Substitution series of a minibinder against LSm5

The target was U6 snRNA-associated Sm-like protein LSm5.

Target sequence: MAANATTNPSQLLPLELVDKCIGSRIHIVMKSDKEIVGTLLGFDDFVNMVLEDVTEFEITPEGRRITKLDQILLNGNNITMLVPGGEGPEV

Starting binder sequence: SLSEAALAELVADMYEAGRLERQPNVDFGAVREVIRRLLAFAKRHKRHPSAFSLTKAFLFHQVDYLARKHGPGHPNVQALRRLVEDFFAAQ

Backbone model:
Amino acid sequence: MAANATTNPSQLLPLELVDKCIGSRIHIVMKSDKEIVGTLLGFDDFVNMVLEDVTEFEITPEGRRITKLDQILLNGNNITMLVPGGEGPEV
Amino acid sequence: SLSEAALAELVADMYEAGRLERQPNVDFGAVREVIRRLLAFAKRHKRHPSAFSLTKAFLFHQVDYLARKHGPGHPNVQALRRLVEDFFAAQ
């Protein structure tokens, strides 16, 4: 089972560090029960993001659901935490 | 909501803009045409705040990159910056 390493919603990565992740894998924890891993193509000051080669992990009572997406546009309002490097949380 | 085709269009143009701007001999005419396509995309998707904001941020970042590479006084860089600035000022 995946574990959330942080519960502090006010703690965001400095946008300067996110900028260095463009072209690289990034792991995103959503406010919902979803986690996203993908290659960061771009972002804005509101942390809206475009990702490609995306793997979406959804935690359900029945287990983990995995969905692959070619691209996704994420609204920054739905993001809780950003983890550079694209690794999921340690299980 | 942003369709799968619209998102693919955005990603393709973002890639093309980056490719053209990083060539040893930048074709500013080709860059201008990709920027115009991205501006048209932003206009068509004005009601999608995340897509609009992200496309705007991408365009300014690309103009900033060109200014660093060729100098902020370069006539073609100034023309592209004005094109992007005038567009978003009118929105």

All structures and outcomes below were predicted computationally, and none was tested by experiment.

1. The first design carried p.Leu54Val, and predicted affinity for the target improved. Leu54, in binder helix 3, had packed against target Phe43, Asn48, Met49 and Val50. Valine kept Phe43, Val50 and a backbone hydrogen bond to target Asp44 while giving up Asn48 and Met49, so a compact hydrophobic side chain may have fitted these strands better. This became the working design, the basis for further substitutions and comparisons.

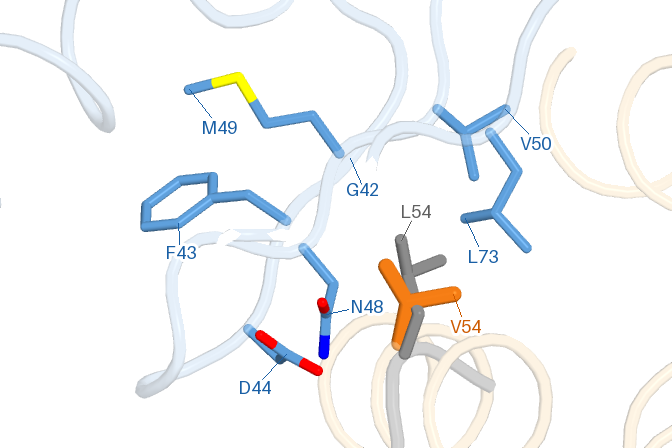
Close-up of p.Leu54Val, with the old side chain gray, the new one orange and target residues, including Phe43, Asp44 and Val50, blue. Here and below, any dashes link polar atoms that lie close in one sampled model; a bond that most other predictions lack is treated as absent in the text.

2. The substitution p.Ser50Val was judged a gain for predicted binding. In helix 3, Ser50 had hydrogen-bonded to target Asn48. Valine lost that bond but still lay against Asn48 and added target Leu73, while binder His61 came to rest on target Phe43. The new nonpolar packing plausibly outweighed the lost polar contact. The substitution was carried forward.

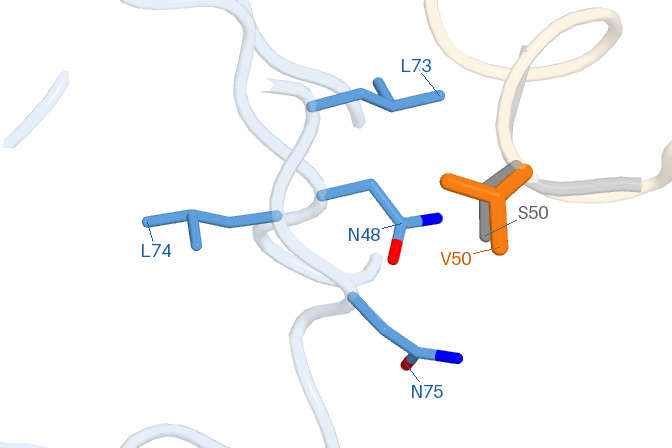
The p.Ser50Val site beside target Asn48, Leu73 and Asn75.

3. The effect of p.Glu4Ala was strongly unfavorable for predicted binding. Glu4, in helix 1, had only grazed target Gln71, yet the alanine variant could not be placed reliably on the target. So slight a contact did not explain the loss. Glu4 was retained.

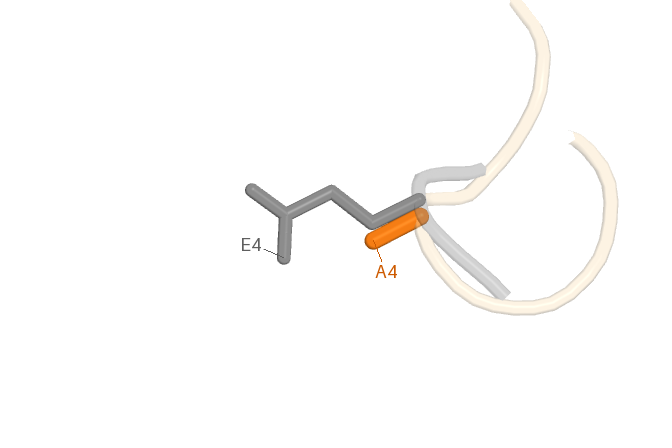
The p.Glu4Ala variant overlaid on the earlier pose, with no target residue near enough to draw.

4. The binder bearing p.Val50Gln was predicted to fall far short of the working design. Binder Val50 had rested against target Asn48 and Leu73, whereas glutamine gave no dependable binding arrangement. A longer, polar side chain was probably a poor partner for the leucine. Valine was kept.

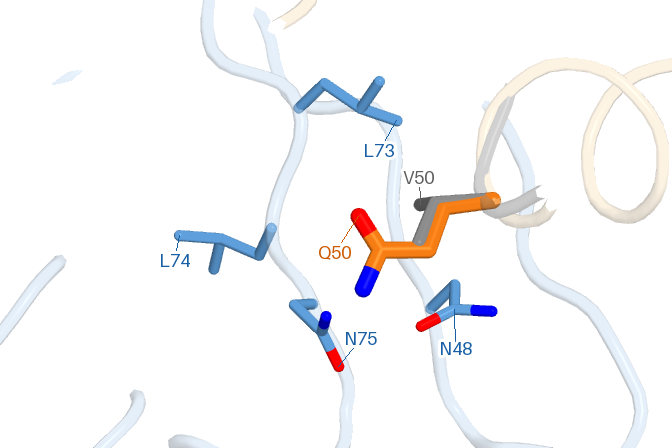
The p.Val50Gln variant overlaid on the earlier pose, near target Asn48, Leu73 and Asn75.

5. The outcome of p.Val11Met for modelled engagement of the target was a large loss. Val11, in helix 1, had contacted the target strand residues Leu41 and Gln71, and with methionine the binder's position became uncertain. Both side chains are hydrophobic, which suggested that the site lacked room for the extra length. The substitution was dropped.

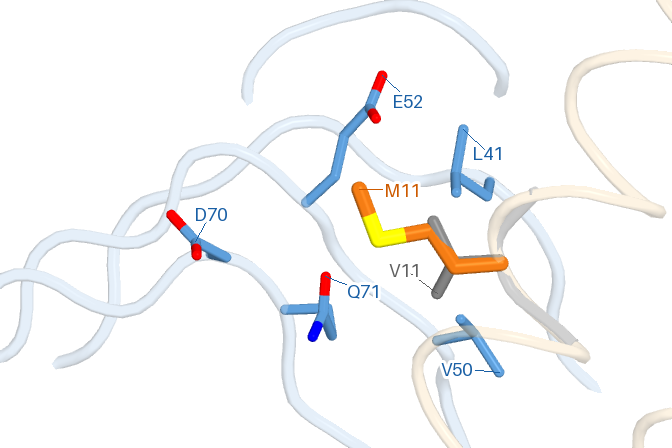
The p.Val11Met variant overlaid on the earlier pose, near target Leu41, Val50 and Gln71.

6. The p.Leu7Phe variant showed much poorer predicted binding. Leu7, in helix 1, had lain along the target strand comprising Gln71, Ile72 and Leu73. No trustworthy complex emerged with phenylalanine, whose rigid ring may have matched that surface less well than the branched leucine. The working design was unchanged.

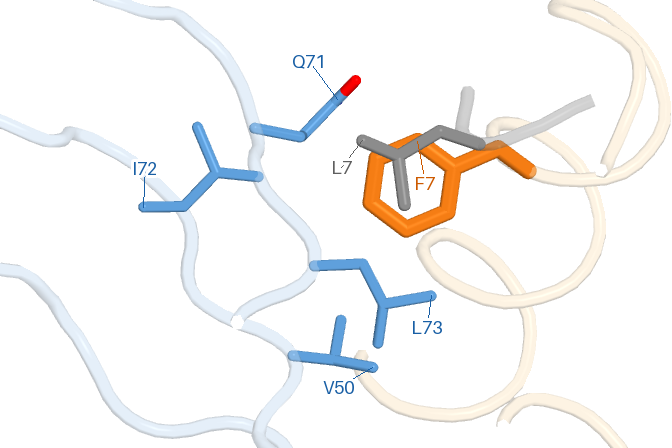
The p.Leu7Phe site beside target Val50, Gln71, Ile72 and Leu73.

7. The next design carried p.Leu10Ile, and predicted affinity worsened. At this helix 1 position, leucine and isoleucine alike made only marginal contact with target Val50, so the contacts did not account for the difference. The lower helix propensity of isoleucine was one possible cause. Leu10 was retained.

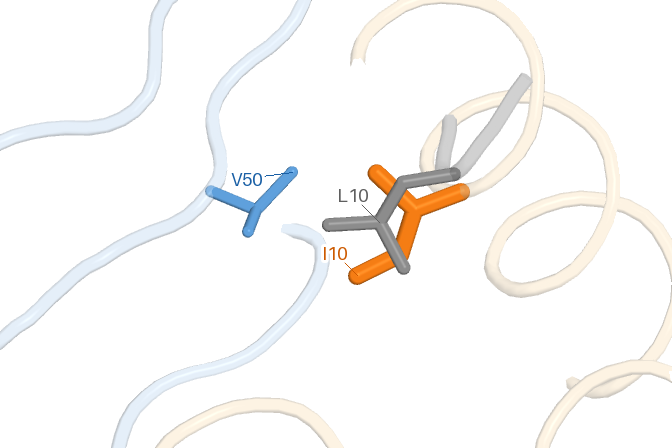
The p.Leu10Ile site with target Val50.

8. The substitution p.His61Ile was judged a large loss for predicted binding. His61, in helix 3, had leaned on target Phe43, and the isoleucine variant had no well-defined placement. The flat imidazole ring may have suited its aromatic neighbor in a way that a branched aliphatic group could not. Histidine stayed.

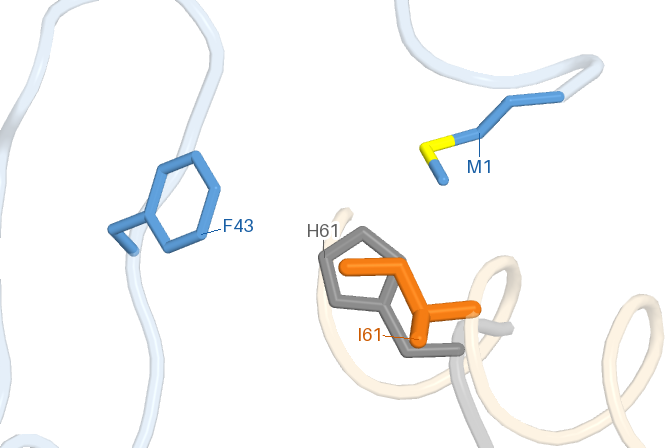
The p.His61Ile site with target Met1 and Phe43.

9. The effect of p.Leu7Trp was strongly unfavorable for computed binding. The packing of leucine against target Gln71, Ile72 and Leu73 gave way to an uncertain complex. As with phenylalanine, the likely difficulty was fitting a bulky ring between the binder helix and the target strand. The substitution was not kept.

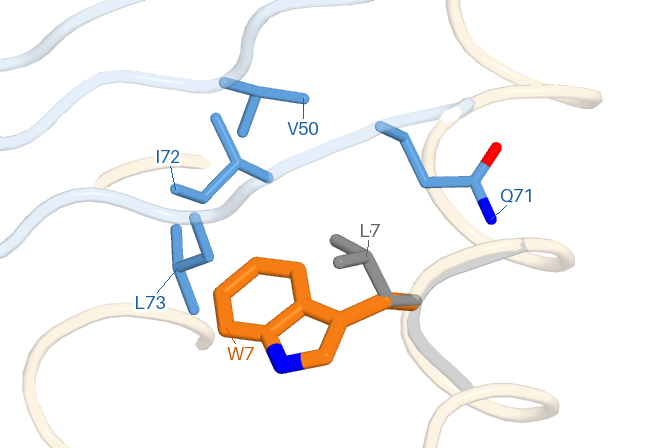
The p.Leu7Trp variant overlaid on the earlier pose, near target Val50, Gln71, Ile72 and Leu73.

10. The binder bearing p.Leu7Met was predicted to underperform the working design by a wide margin. Methionine reached the same target residues as leucine: Gln71, Ile72 and Leu73. In helix 3, however, binder Val54 lost its contact with target Phe43 and its backbone hydrogen bond to Asp44, and instead packed against Asp44 and Asn48. A different shape at position 7 may therefore have shifted how the whole binder sat. Leucine was retained.

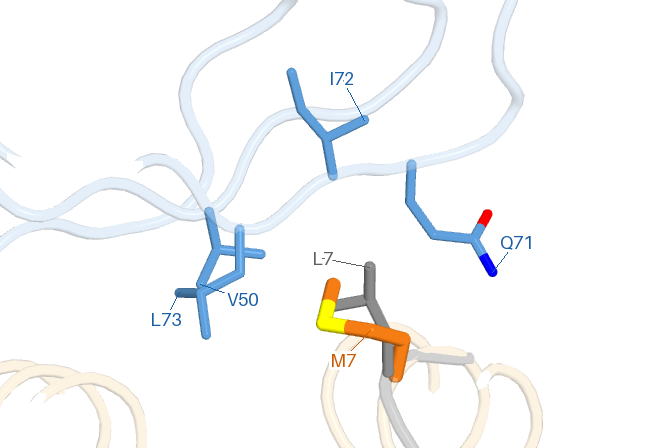
The p.Leu7Met site beside target Val50, Gln71, Ile72 and Leu73.

11. The outcome of p.Leu7Arg for predicted engagement was a large loss, and the variant could not be positioned with confidence. Arginine would have brought a long, charged side chain to where leucine had met target Gln71 and the nonpolar Ile72 and Leu73. Burying a charge there was probably costly. The working design stood.

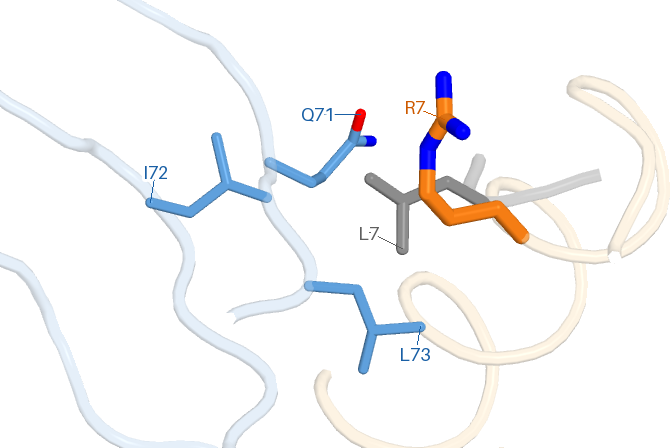
The p.Leu7Arg site beside target Gln71, Ile72 and Leu73.

12. The p.Tyr15Lys variant showed better predicted binding. Tyr15, in helix 1, had contacted target Leu41 and hydrogen-bonded to Glu52 in the starting design, but only brushed Glu52 in the working design. Lysine packed against both residues and formed a salt bridge with Glu52. Its aliphatic stem and positive tip appeared well matched to a hydrophobic residue beside an acidic one. The substitution joined p.Leu54Val and p.Ser50Val in the working design.

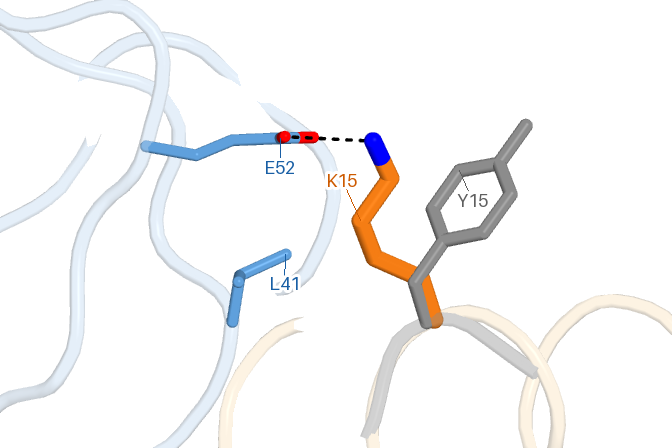
The p.Tyr15Lys site with target Leu41 and Glu52.

13. The next design carried p.Ala57Gly, and predicted affinity was roughly maintained. Ala57, in helix 3, had sat against target Asp44, whereas glycine only skimmed Phe43 and Asp44. Elsewhere, binder Val54 gained contact with target Met49, and binder Phe58 with target Leu41, which may have offset the missing methyl group. Alanine was kept.

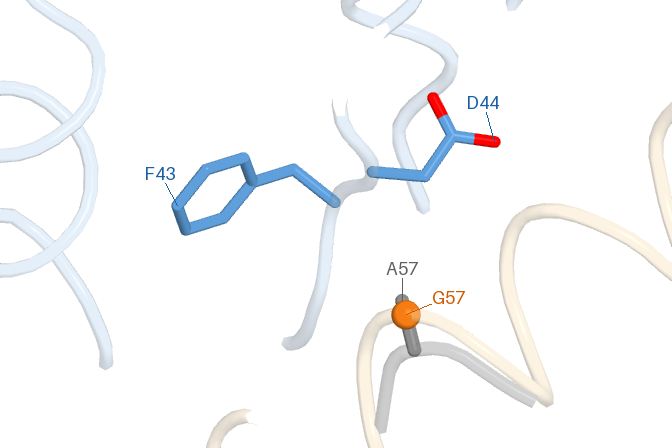
The p.Ala57Gly site with target Phe43 and Asp44.

14. The substitution p.Leu7Phe, now made in the design containing Lys15, was judged a loss for predicted binding. This time the ring was placed against target Gln71, Ile72 and Leu73 and also reached target Val50, but binder Val50 lost contact with the target loop residue Asn75. Extra packing in helix 1 thus seemed to come at a cost to the fit of helix 3. Leucine again remained.

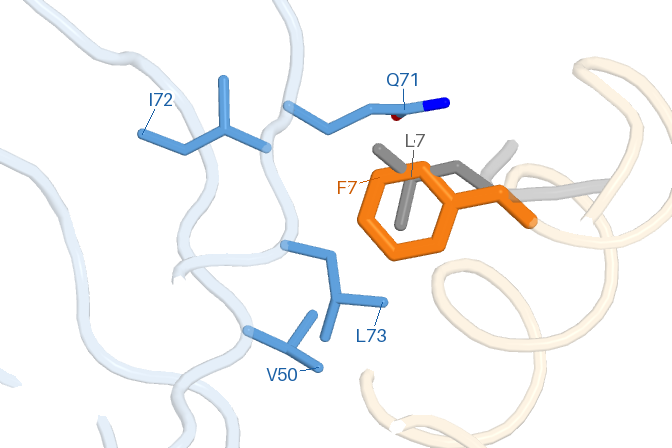
The p.Leu7Phe site with target Val50, Gln71, Ile72 and Leu73.

15. The effect of p.Phe60Arg was about neutral for predicted binding. Neither side chain at this helix 3 position contacted the target consistently, which probably explained why exchanging an aromatic ring for a charge mattered so little. The substitution was not carried forward.

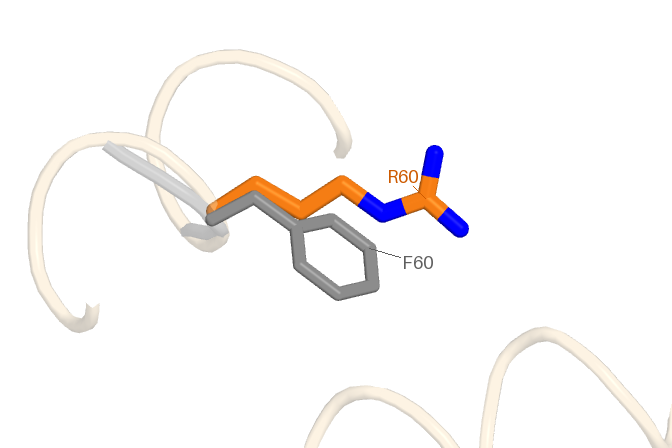
The p.Phe60Arg site, with no target residue near enough to draw.

16. The binder bearing p.Tyr65Arg was predicted to perform much like the working design. Tyr65, in helix 3, had made no lasting contact with the target. Arginine lightly touched target Asp19 and Ile22 without forming a salt bridge, while binder Met14 lost its packing against target Leu41. These changes may have been minor or may have cancelled out. Tyrosine was retained.

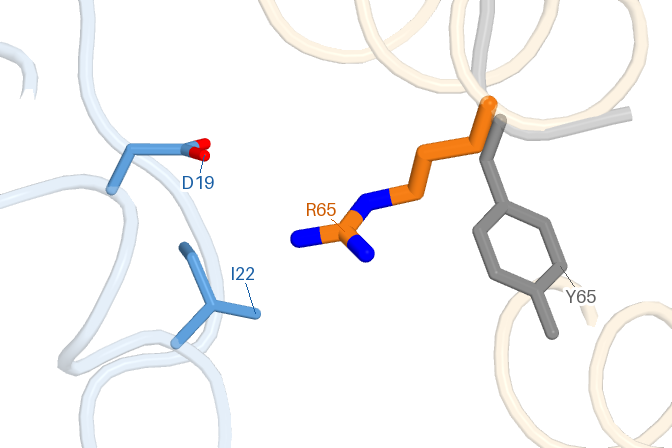
The p.Tyr65Arg site with target Asp19 and Ile22.

17. For modelled engagement of the target, p.Glu33Gln brought essentially no change. Position 33 lay in helix 2, where neither glutamate nor glutamine engaged the target persistently, so the negative charge appeared dispensable. The working design was left as it was.

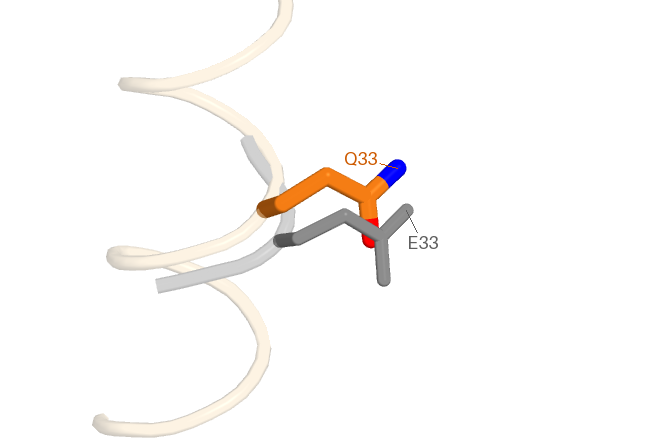
The p.Glu33Gln site, with no target residue close enough to show.

18. The p.Val50Pro variant showed nearly unchanged predicted binding. Valine had contacted target Asn48, Leu73 and Asn75, and proline kept only Asn48. Proline is compact, nonpolar and often accepted near the start of a helix, which may explain why it was tolerated where glutamine was not. The result also suggested that contact with Leu73 from this position was not essential. Valine stayed.

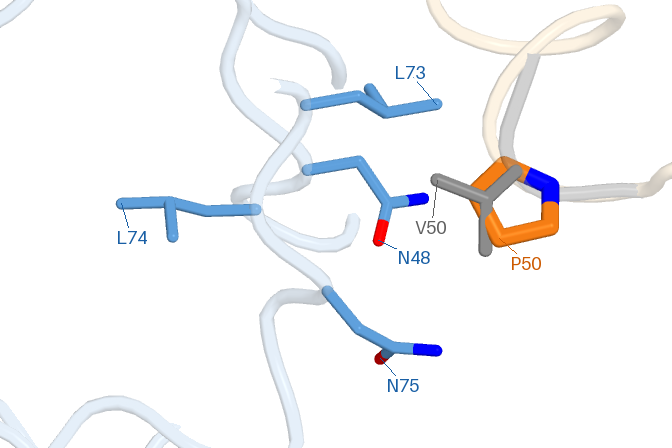
The p.Val50Pro site beside target Asn48, Leu73 and Asn75.

19. This design carried p.Val11Ala, and predicted affinity was roughly maintained. Alanine kept the contact with target Gln71 but no longer reached Leu41. Binder Lys15 also lost target Leu41, and binder Val50 lost target Asn75. The contacts did not explain why these losses cost so little, but comparison with p.Val11Met suggested that the position accepted a smaller side chain more readily than a larger one. Valine was retained.

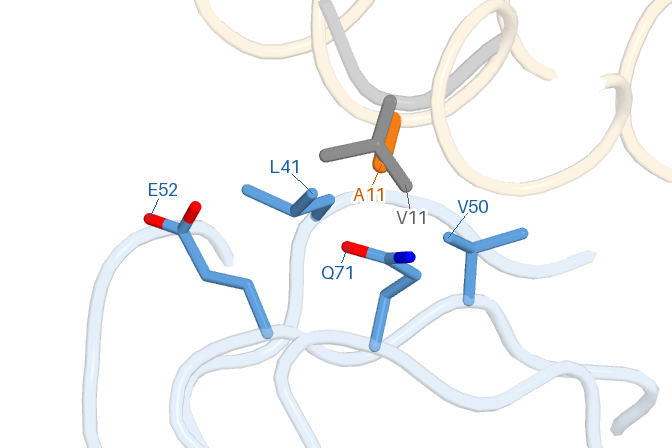
The p.Val11Ala site beside target Leu41, Glu52 and Gln71.

The best design overall was design 12, which combined p.Tyr15Lys, p.Ser50Val and p.Leu54Val. Its predicted binding was far better than that of the starting design, and its interface was modelled with confidence.

Final binder sequence: SLSEAALAELVADMKEAGRLERQPNVDFGAVREVIRRLLAFAKRHKRHPVAFSVTKAFLFHQVDYLARKHGPGHPNVQALRRLVEDFFAAQ

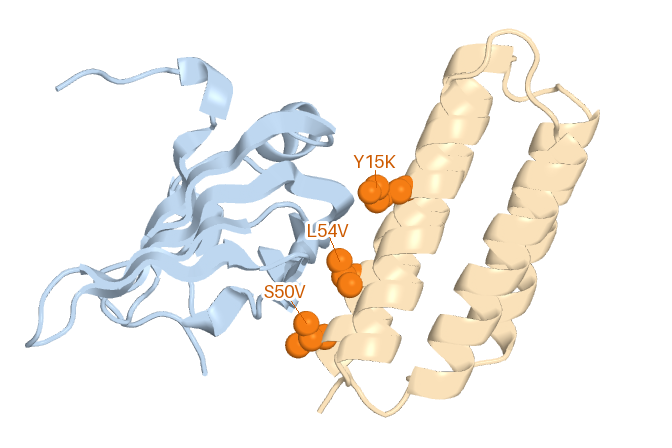
The whole final complex, with the target pale blue, the binder pale orange and the side chains that differ from the start as orange spheres.

Taken together, the predictions favored compact, mostly nonpolar side chains presented by binder helices 1 and 3 to the target's strands. In helix 1, they favored leucine at position 7 against target Gln71, Ile72 and Leu73, a small residue such as valine or alanine at position 11, and lysine at position 15, paired with target Glu52. Binder Met14 packed against target Leu41 and Val50 but was never varied. In helix 3, they favored valine or proline at position 50 beside target Asn48, and valine at position 54 against target Phe43 and Val50. Target Asp44 was met by a backbone hydrogen bond with binder Val54, a hydrogen bond from the unvaried Ser53, and Ala57, where glycine was also tolerated.

The predictions disfavored aromatic residues, methionine or arginine at binder position 7, methionine at 11 and glutamine at 50, suggesting little tolerance for added length or bulk within the interface. They also favored keeping Glu4, Leu10 and His61 over the single alternative tried for each, whereas the substitutions at positions 33, 60 and 65 made little predicted difference.